Nanobody substitutions against a bacterial YCII-related domain-containing protein

The nanobody covers a surface of helices, strands and adjoining loops on its target, a bacterial YCII-related domain-containing protein. Much of this surface is nonpolar, with glycines and alanines set among larger side chains. All structures and binding outcomes here are computer predictions, judged by how a model scores the interface, and none is measured.

Target sequence: MKYMLLLGADDETPEVDIAAECVAWSADLGARHLLAMGLYPPAEATTVRVRDGEVLVTDGPFAETKEQMGGVSVIECDSADEARKIAATHPWARYGMIEVRQLLG

Starting nanobody: EVQLVESGGGVVQPGGSLRLSCAASGFTLSPYVMYWYRQAAGIERELIASIDDDGSTKYVDSVKGRFTISRDNSENTMYLQMNSLRAEDTGLYYCAAVLGPGPYGFAPNLYWGQGTLVTVSS

Structure prediction before any mutation:
Amino acid sequence: MKYMLLLGADDETPEVDIAAECVAWSADLGARHLLAMGLYPPAEATTVRVRDGEVLVTDGPFAETKEQMGGVSVIECDSADEARKIAATHPWARYGMIEVRQLLG
Amino acid sequence: EVQLVESGGGVVQPGGSLRLSCAASGFTLSPYVMYWYRQAAGIERELIASIDDDGSTKYVDSVKGRFTISRDNSENTMYLQMNSLRAEDTGLYYCAAVLGPGPYGFAPNLYWGQGTLVTVSS
């Protein structure tokens, strides 16, 4: 089963350099770590809708929350419980938050 | 598309030398930290060396004095010179790059190569 780990932050989240720890975390997972991608800030996002044939574009993310996504990881594991345990070992879990979502694929 | 491609692996006798290459495409090595990992049979990947953009290097104790990591930003390639090879150096050698943290400061873009096999045997 595949799970997406959505890495989030808010305005109280410290600026930290976890690059080396992320490589080590990925190395421990090996083939079970399928993807890791960072995102540009939410202020650089745009949201697109089409209504009655009209394209509507607004600045920013569609979710109006204090906690915003800044990156994703995709993992392979056997259960939701295992996915939560793996997420708890991610270096970012100590500084921000990680939302765990199962992928349909 | 970001890719890392390792090359230079092979079979060598104890005491021999090999030079591994990690060719990057889809990004430039500056300003990123580059890593070499290895994986022996039955164990997880282990860090062996890293190199910063300014040329600062780190090594694990087991390879210090025998291995030299380097980078050539004009060729977009990282190297690992391996000397005085031992049987315990046998394994798959991977390069990795972290293209982050991005402007948001926390979520690295992490890429691995597919690995190149080094076999040290008599």
């Amino acid at each position: 089963m595949k799970y997406m780990l959505l890495l989030g932050a808010d305005d109280e989240t410290p600026e930290v350099d976890i690059a080396a720890e992320c490589v080590a975390w990925s190395a421990d997972l090996g083939a079970r770590h399928l993807l890791a991608m960072g995102l540009y800030p939410p202020a650089e996002a745009t949201t697109v809708r089409v209504r009655d044939g009209e394209v509507l574009v607004t600045d920013g993310p569609f979710a109006e929350t204090k906690e915003q996504m800044g990156g994703v990881s995709v993992i392979e594991c056997d259960s939701a419980d295992e996915a939560r345990k793996i997420a708890a070992t991610h270096p970012w879990a100590r500084y921000g938050m990680i939302e765990v979502r199962q992928l349909l694929g | 598309e970001v890719q890392l491609v390792e090359s230079g692996g092979g079979v060598v006798q104890p005491g021999g030398s090999l030079r591994l290459s990690c060719a990057a495409s889809g990004f430039t090595l500056s300003p990123y930290v580059m890593y070499w990992y290895r994986q022996a049979a039955g164990i997880e990947r282990e860090l062996i060396a890293s190199i910063d953009d300014d040329g600062s290097t780190k090594y694990v104790d087991s390879v210090k004095g025998r291995f030299t990591i380097s980078r050539d930003n004009s060729e977009n390639t990282m190297y690992l010179q391996m000397n005085s090879l031992r049987a315990e150096d046998t394994g798959l050698y991977y390069c990795a790059a972290v293209l982050g943290p991005g402007p948001y400061g926390f979520a690295p873009n992490l890429y691995w190569g597919q690995g190149t096999l080094v076999t040290v045997s008599s």

Residues are numbered sequentially along each chain, not by an antibody scheme. Every substitution is made in the nanobody, on the best version so far, called the working design.

1. What does histidine in place of Ala107 do? The predicted effect is negative. This CDR3 alanine rests against Gly71 in a target strand, and with histidine the model cannot place the nanobody reliably. A ring probably needs more room than is available so close to the target backbone.

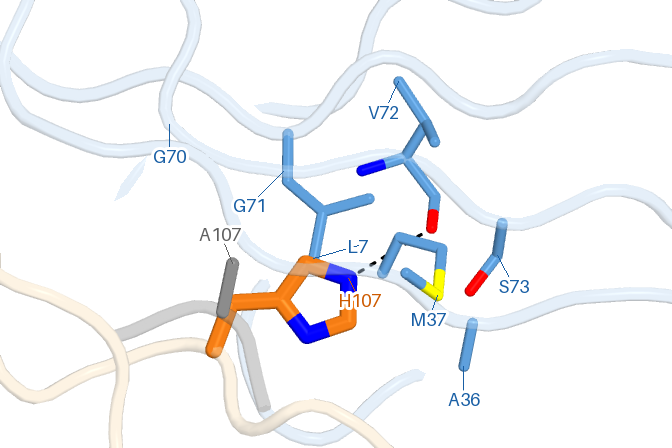
Histidine (orange) in place of Ala107 (gray), with target residues in blue, including Leu7, Gly70 and Gly71. In every panel, a dashed line is a polar contact in that particular model; a bond that most other predictions lack is treated as absent in the text.

2. How does a variant fare with tyrosine in place of Phe106 and phenylalanine in place of Leu110? It is far inferior by the score. In CDR3, Phe106 nestles among the target's Leu7, Gly8, Ala9, Gly70 and Trp92, while Leu110 meets target Val23 and shares a backbone hydrogen bond with target Ala36. The variant has no dependable pose. Either the added hydroxyl or the larger ring at 110 could disturb a close nonpolar fit.

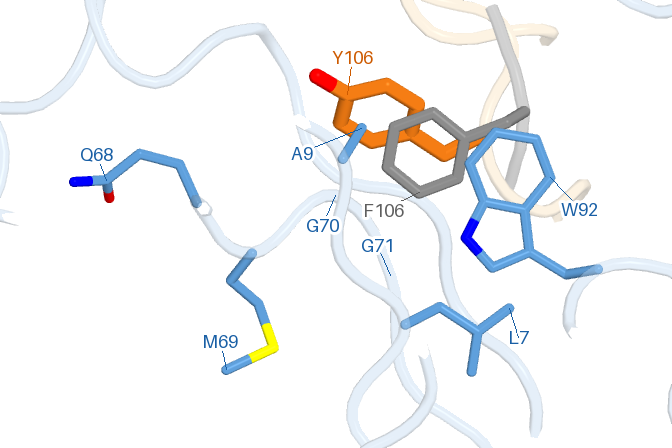
Tyrosine in place of Phe106, with target Leu7, Ala9, Gly70 and Trp92.

3. What follows from tryptophan in place of Val98 and leucine in place of Gly105? Binding becomes much less likely, by the model, which settles on no trustworthy arrangement. Of these CDR3 residues, Val98 lies against target Ala19 and Gly105 grazes target Val16. Both substitutions add bulk, and losing glycine also restricts the backbone, but their effects cannot be separated.

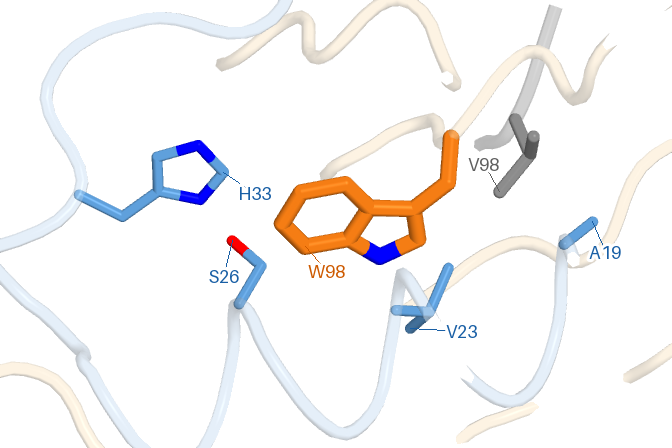
Tryptophan in place of Val98, with target Ala19, Val23, Ser26 and His33.

4. What about lysine in place of Tyr104 and glutamine in place of Tyr111, both in CDR3? The predicted effect is strongly negative. Tyr104 contacts the target's Pro41, Pro42 and Gly70, and Tyr111 covers its Met37. Flexible polar chains replace both rings, and the resulting complex is too uncertain to show which change matters.

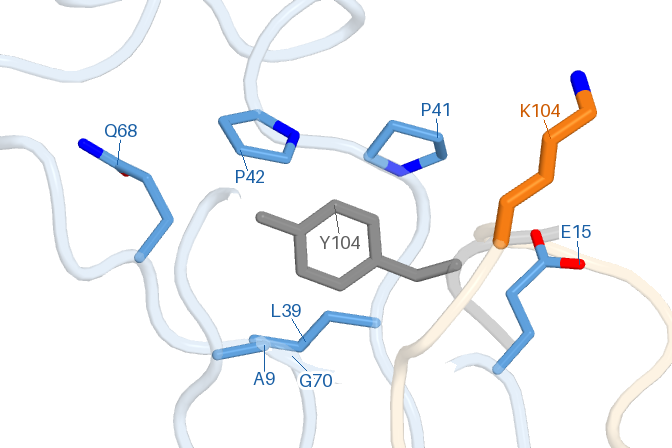
Lysine in place of Tyr104, with target Pro41, Pro42 and Gly70.

5. How do alanine in place of Val98 and arginine in place of Tyr104 compare? This variant is superior by the score and becomes the working design. Where valine presses on target Ala19, alanine only brushes it and target Val23. Arginine gives up the tyrosine's packing for a glancing contact with target Glu15. Nearby, binder Pro108 gains contact with target Ala19, while binder Pro103 eases away from target Pro41. These contacts do not readily explain the gain.

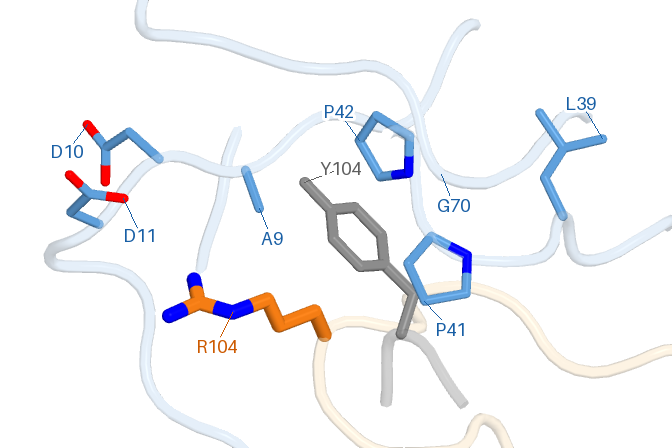
Arginine in place of Tyr104, with target Asp10, Asp11, Pro41 and Pro42.

6. What happens with valine in place of Ala98 and aspartate in place of Asn109? The pair is far inferior by the score and yields no reliable pose. Ala98 lightly touches target Ala19 and Val23, and Asn109 in CDR3 hydrogen-bonds to the backbone of target Gly38. Aspartate adds a charge and cannot donate a hydrogen bond as the amide can. That is a plausible cause, since the starting nanobody accommodates valine, but aspartate is not tested alone.

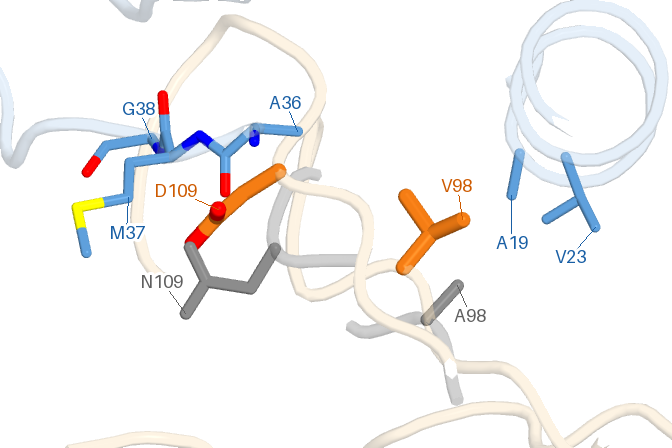
Aspartate in place of Asn109 and valine in place of Ala98, with target Ala19, Val23 and Gly38.

7. What does lysine in place of Pro103 change? The nanobody is more likely to bind, by the model, and lysine joins the working design. The CDR3 proline skims target Glu15 and Pro41, whereas lysine holds no lasting contact. The benefit may be indirect, coming from a freer backbone or a positive charge near an acidic target loop.

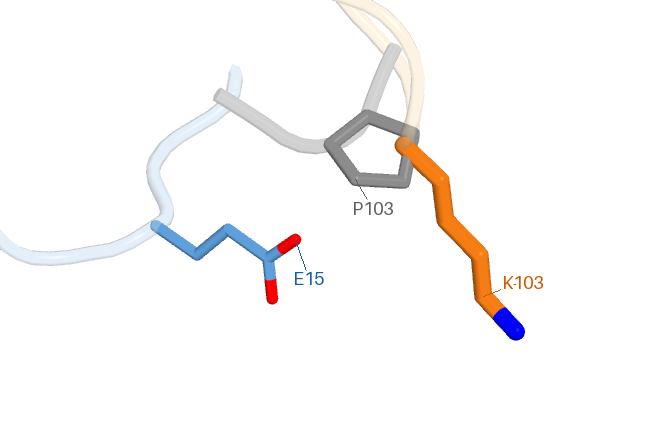
Lysine in place of Pro103, with target Glu15.

8. What comes of isoleucine in place of Leu29 and tyrosine in place of Gly105? The predicted effect is positive, and both are carried forward. Position 29, in CDR1, has no persistent target contact with either side chain. Gly105 only grazes target Leu39, but tyrosine lies against target Tyr40 and Pro41. An aromatic ring suits those neighbours and may explain the gain, although a contribution from isoleucine cannot be excluded.

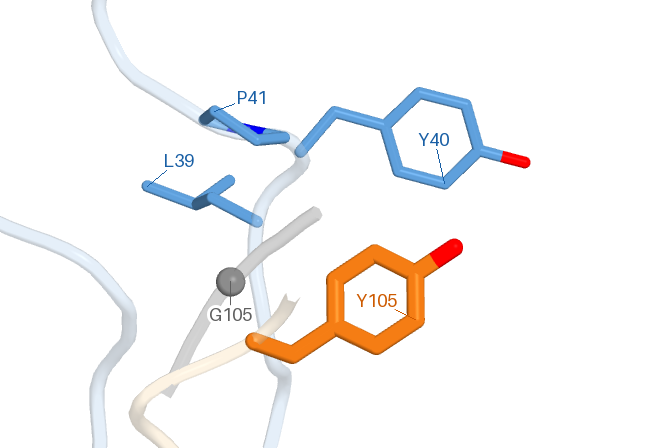
Tyrosine in place of Gly105, with target Leu39, Tyr40 and Pro41.

9. How does tryptophan in place of Tyr35 fare? It is inferior by the score, so tyrosine stays. This CDR1 residue sits on Ala20 and Val23 of a target helix, and tryptophan reaches target Ala19 as well. However, binder Pro108 loses its backbone hydrogen bond to target Gly38, suggesting that the bigger ring disturbs how CDR3 is seated.

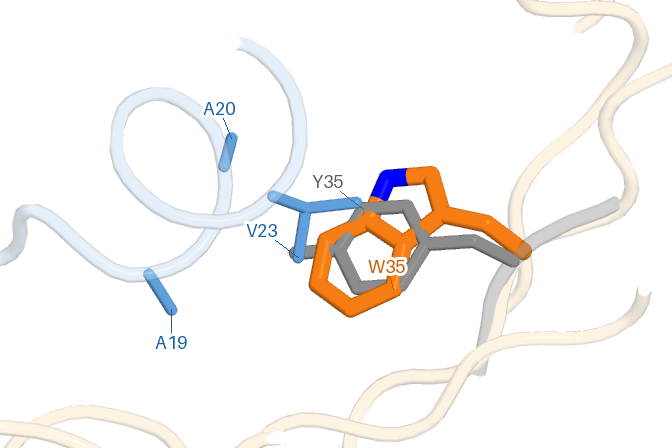
Tryptophan in place of Tyr35, with target Ala19, Ala20 and Val23.

10. What do methionine in place of Ala98 and leucine in place of Phe106 do together? They make binding much less likely, by the model. Methionine firms up a faint contact with target Val23. Phe106 spans the target's Gly8, Ala9, Pro42, Gln68, Met69, Gly70 and Trp92, of which leucine keeps only Gly70 and Trp92. Binder Leu110 also loses its packing against target Ala36. An underfilled pocket is a reasonable explanation, though methionine may share the blame.

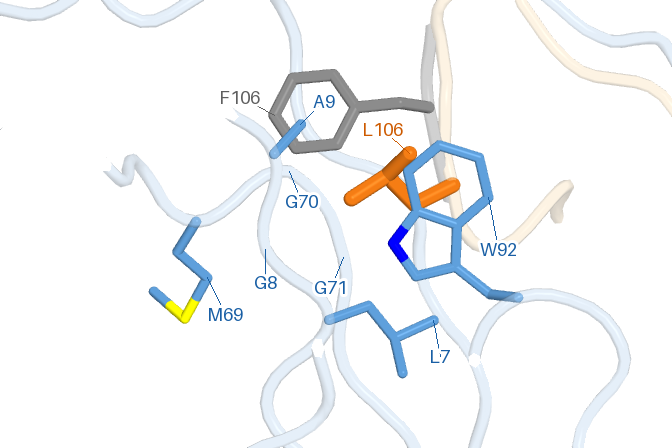
Leucine in place of Phe106, with target Gly8, Ala9, Gly70 and Trp92.

11. What happens with proline back in place of Lys103? The predicted effect is strongly negative. Lysine's light touch on target Glu15 gives way to proline packing against target Val16. Binder Arg104 gains a salt bridge to target Glu15, and binder Leu110 reaches target Cys22. Meanwhile, the backbone hydrogen bond with target Gly38 moves from binder Pro108 to Ala107. The rigid proline may impose a loop shape whose cost outweighs the added contacts.

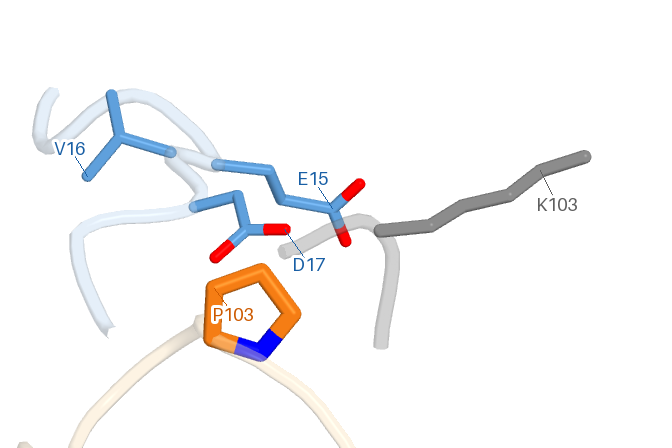
Proline in place of Lys103, with the earlier binder overlaid on the new pose beside target Glu15, Val16 and Asp17.

12. What about phenylalanine in place of Gly102 and leucine in place of Pro108? This CDR3 variant is far inferior by the score, and its position on the target is uncertain. Gly102 just reaches target Val16, while Pro108 rests on target Cys22 and bonds through its backbone to target Gly38. Glycine and proline both shape loops, so either substitution could distort this one.

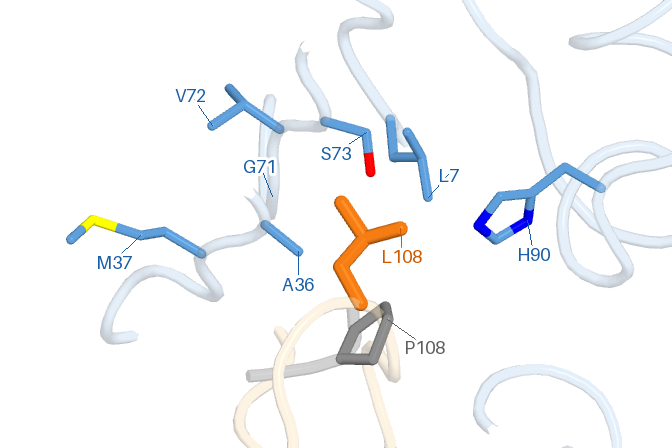
Leucine in place of Pro108, with target Leu7, Ala36, Met37 and Ser73.

13. How does glutamine in place of Asn109 compare? It leaves the nanobody much less likely to bind, by the model. Glutamine keeps the hydrogen bond to target Gly38 and adds contact with target Met37, but binder Phe106 loses its packing against target Met69. The longer side chain may nudge the loop, though the contacts scarcely account for so large a drop.

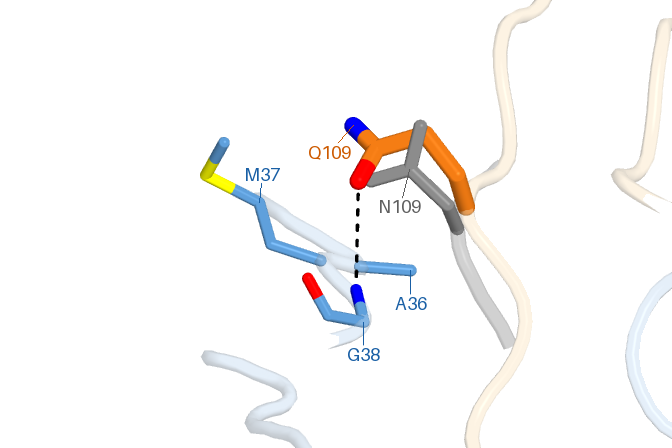
Glutamine in place of Asn109, with target Ala36, Met37 and Gly38.

14. What follows from valine in place of Gly102? A large negative effect is predicted. Glycine brushes target Val16, and valine extends that faint contact through target Ala19. Binder Leu110 gains target Cys22, binder Phe106 loses target Met69, and the backbone bond with target Gly38 again passes from binder Pro108 to Ala107. A branched residue may resist the turn that glycine permits.

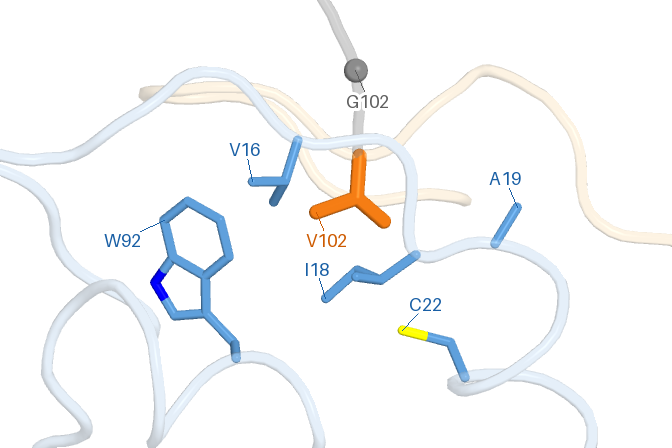
Valine in place of Gly102, with target Val16, Ile18 and Ala19.

15. What does isoleucine in place of Tyr35 do? By the score, the result is far inferior. Tyrosine covers target Ala20 and Val23, and with isoleucine no convincing complex emerges. The shorter, branched chain probably cannot present the same broad face to the helix.

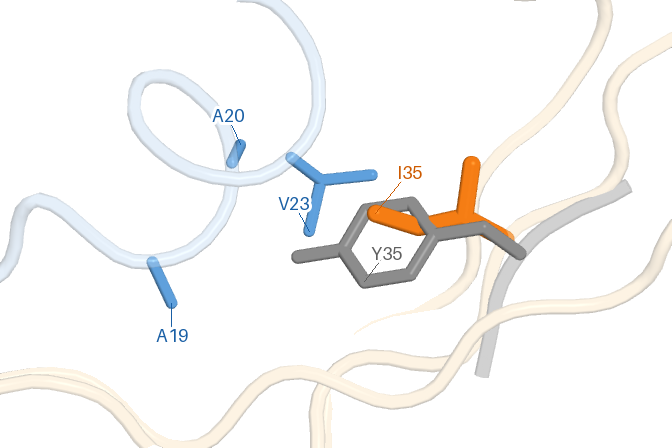
Isoleucine in place of Tyr35, with target Ala19, Ala20 and Val23.

16. How does isoleucine in place of Phe106 fare? The predicted effect is negative. Isoleucine retains the target's Ala9, Gly70 and Trp92 but loses its Gly8, Pro42, Gln68 and Met69. Nonpolar character appears to preserve part of the fit without matching the ring's reach.

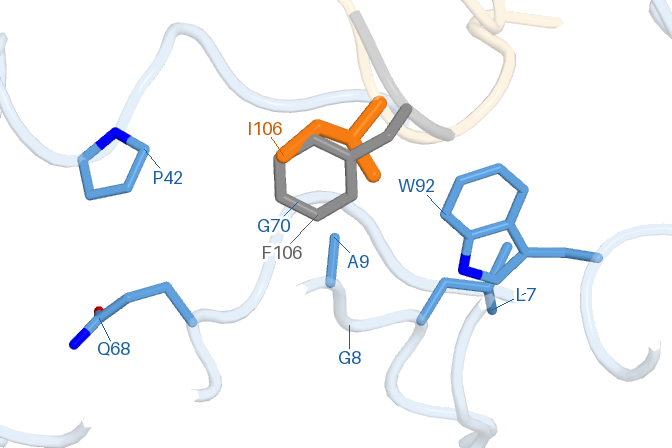
Isoleucine in place of Phe106, with target Ala9, Pro42, Gly70 and Trp92.

17. What comes of asparagine in place of Phe106? Binding is much less likely, by the model. A hydrogen bond to the backbone of target Leu39 replaces the ring's packing, and the nanobody shifts. Binder Tyr105 picks up target Ala9, while binder Pro108 loses its bond to target Gly38. A small polar amide seems a poor match for this largely nonpolar pocket.

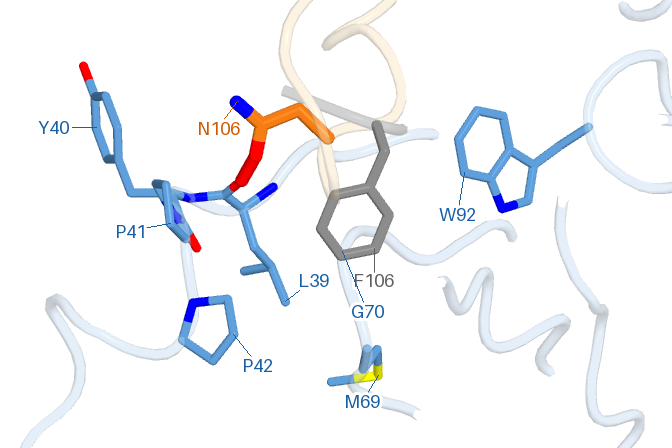
Asparagine in place of Phe106, with target Leu39, Pro42, Gly70 and Trp92.

The best design overall is variant 8, which differs from the start by Ile29, Ala98, Lys103, Arg104 and Tyr105. It is far superior to the starting nanobody by the score, and the model has moderate confidence in its interface.

Final nanobody: EVQLVESGGGVVQPGGSLRLSCAASGFTISPYVMYWYRQAAGIERELIASIDDDGSTKYVDSVKGRFTISRDNSENTMYLQMNSLRAEDTGLYYCAAALGPGKRYFAPNLYWGQGTLVTVSS

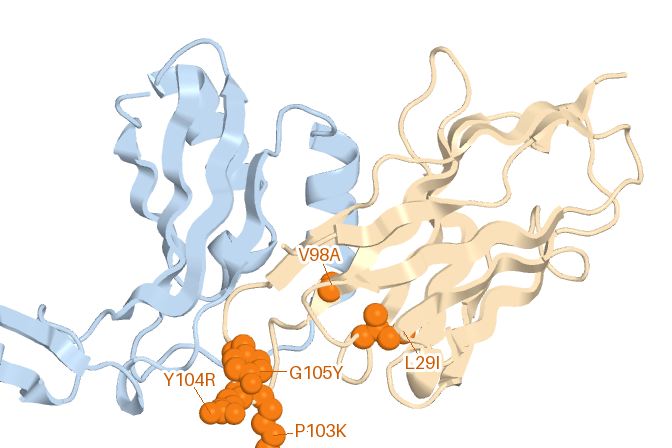
The final complex, with the target pale blue, the nanobody pale orange and the side chains that differ from the start as orange spheres.

Against this target, the predictions favor an interface carried mainly by CDR3. They prefer phenylalanine at 106 to fill the pocket by target Trp92, a small residue at 107 and asparagine at 109. Binder Pro108 and Leu110 supply backbone hydrogen bonds to target Gly38 and Ala36, and binder Pro101 rests on target Ile18, Cys22 and Trp92. On the target helix, tyrosine is preferred at binder position 35, supported by framework Tyr37, Arg45 and Trp112, which are never varied.

The predictions also favor glycine at 102 and lysine over proline at 103. With less certainty, because they arrive in paired substitutions, they favor alanine at 98, tyrosine at 105 and arginine at 104, which forms a salt bridge with target Glu44 in the final complex. They discourage shrinking Phe106, enlarging residues 102, 107 or 109, and gaining contacts at the expense of the backbone bond between binder Pro108 and target Gly38.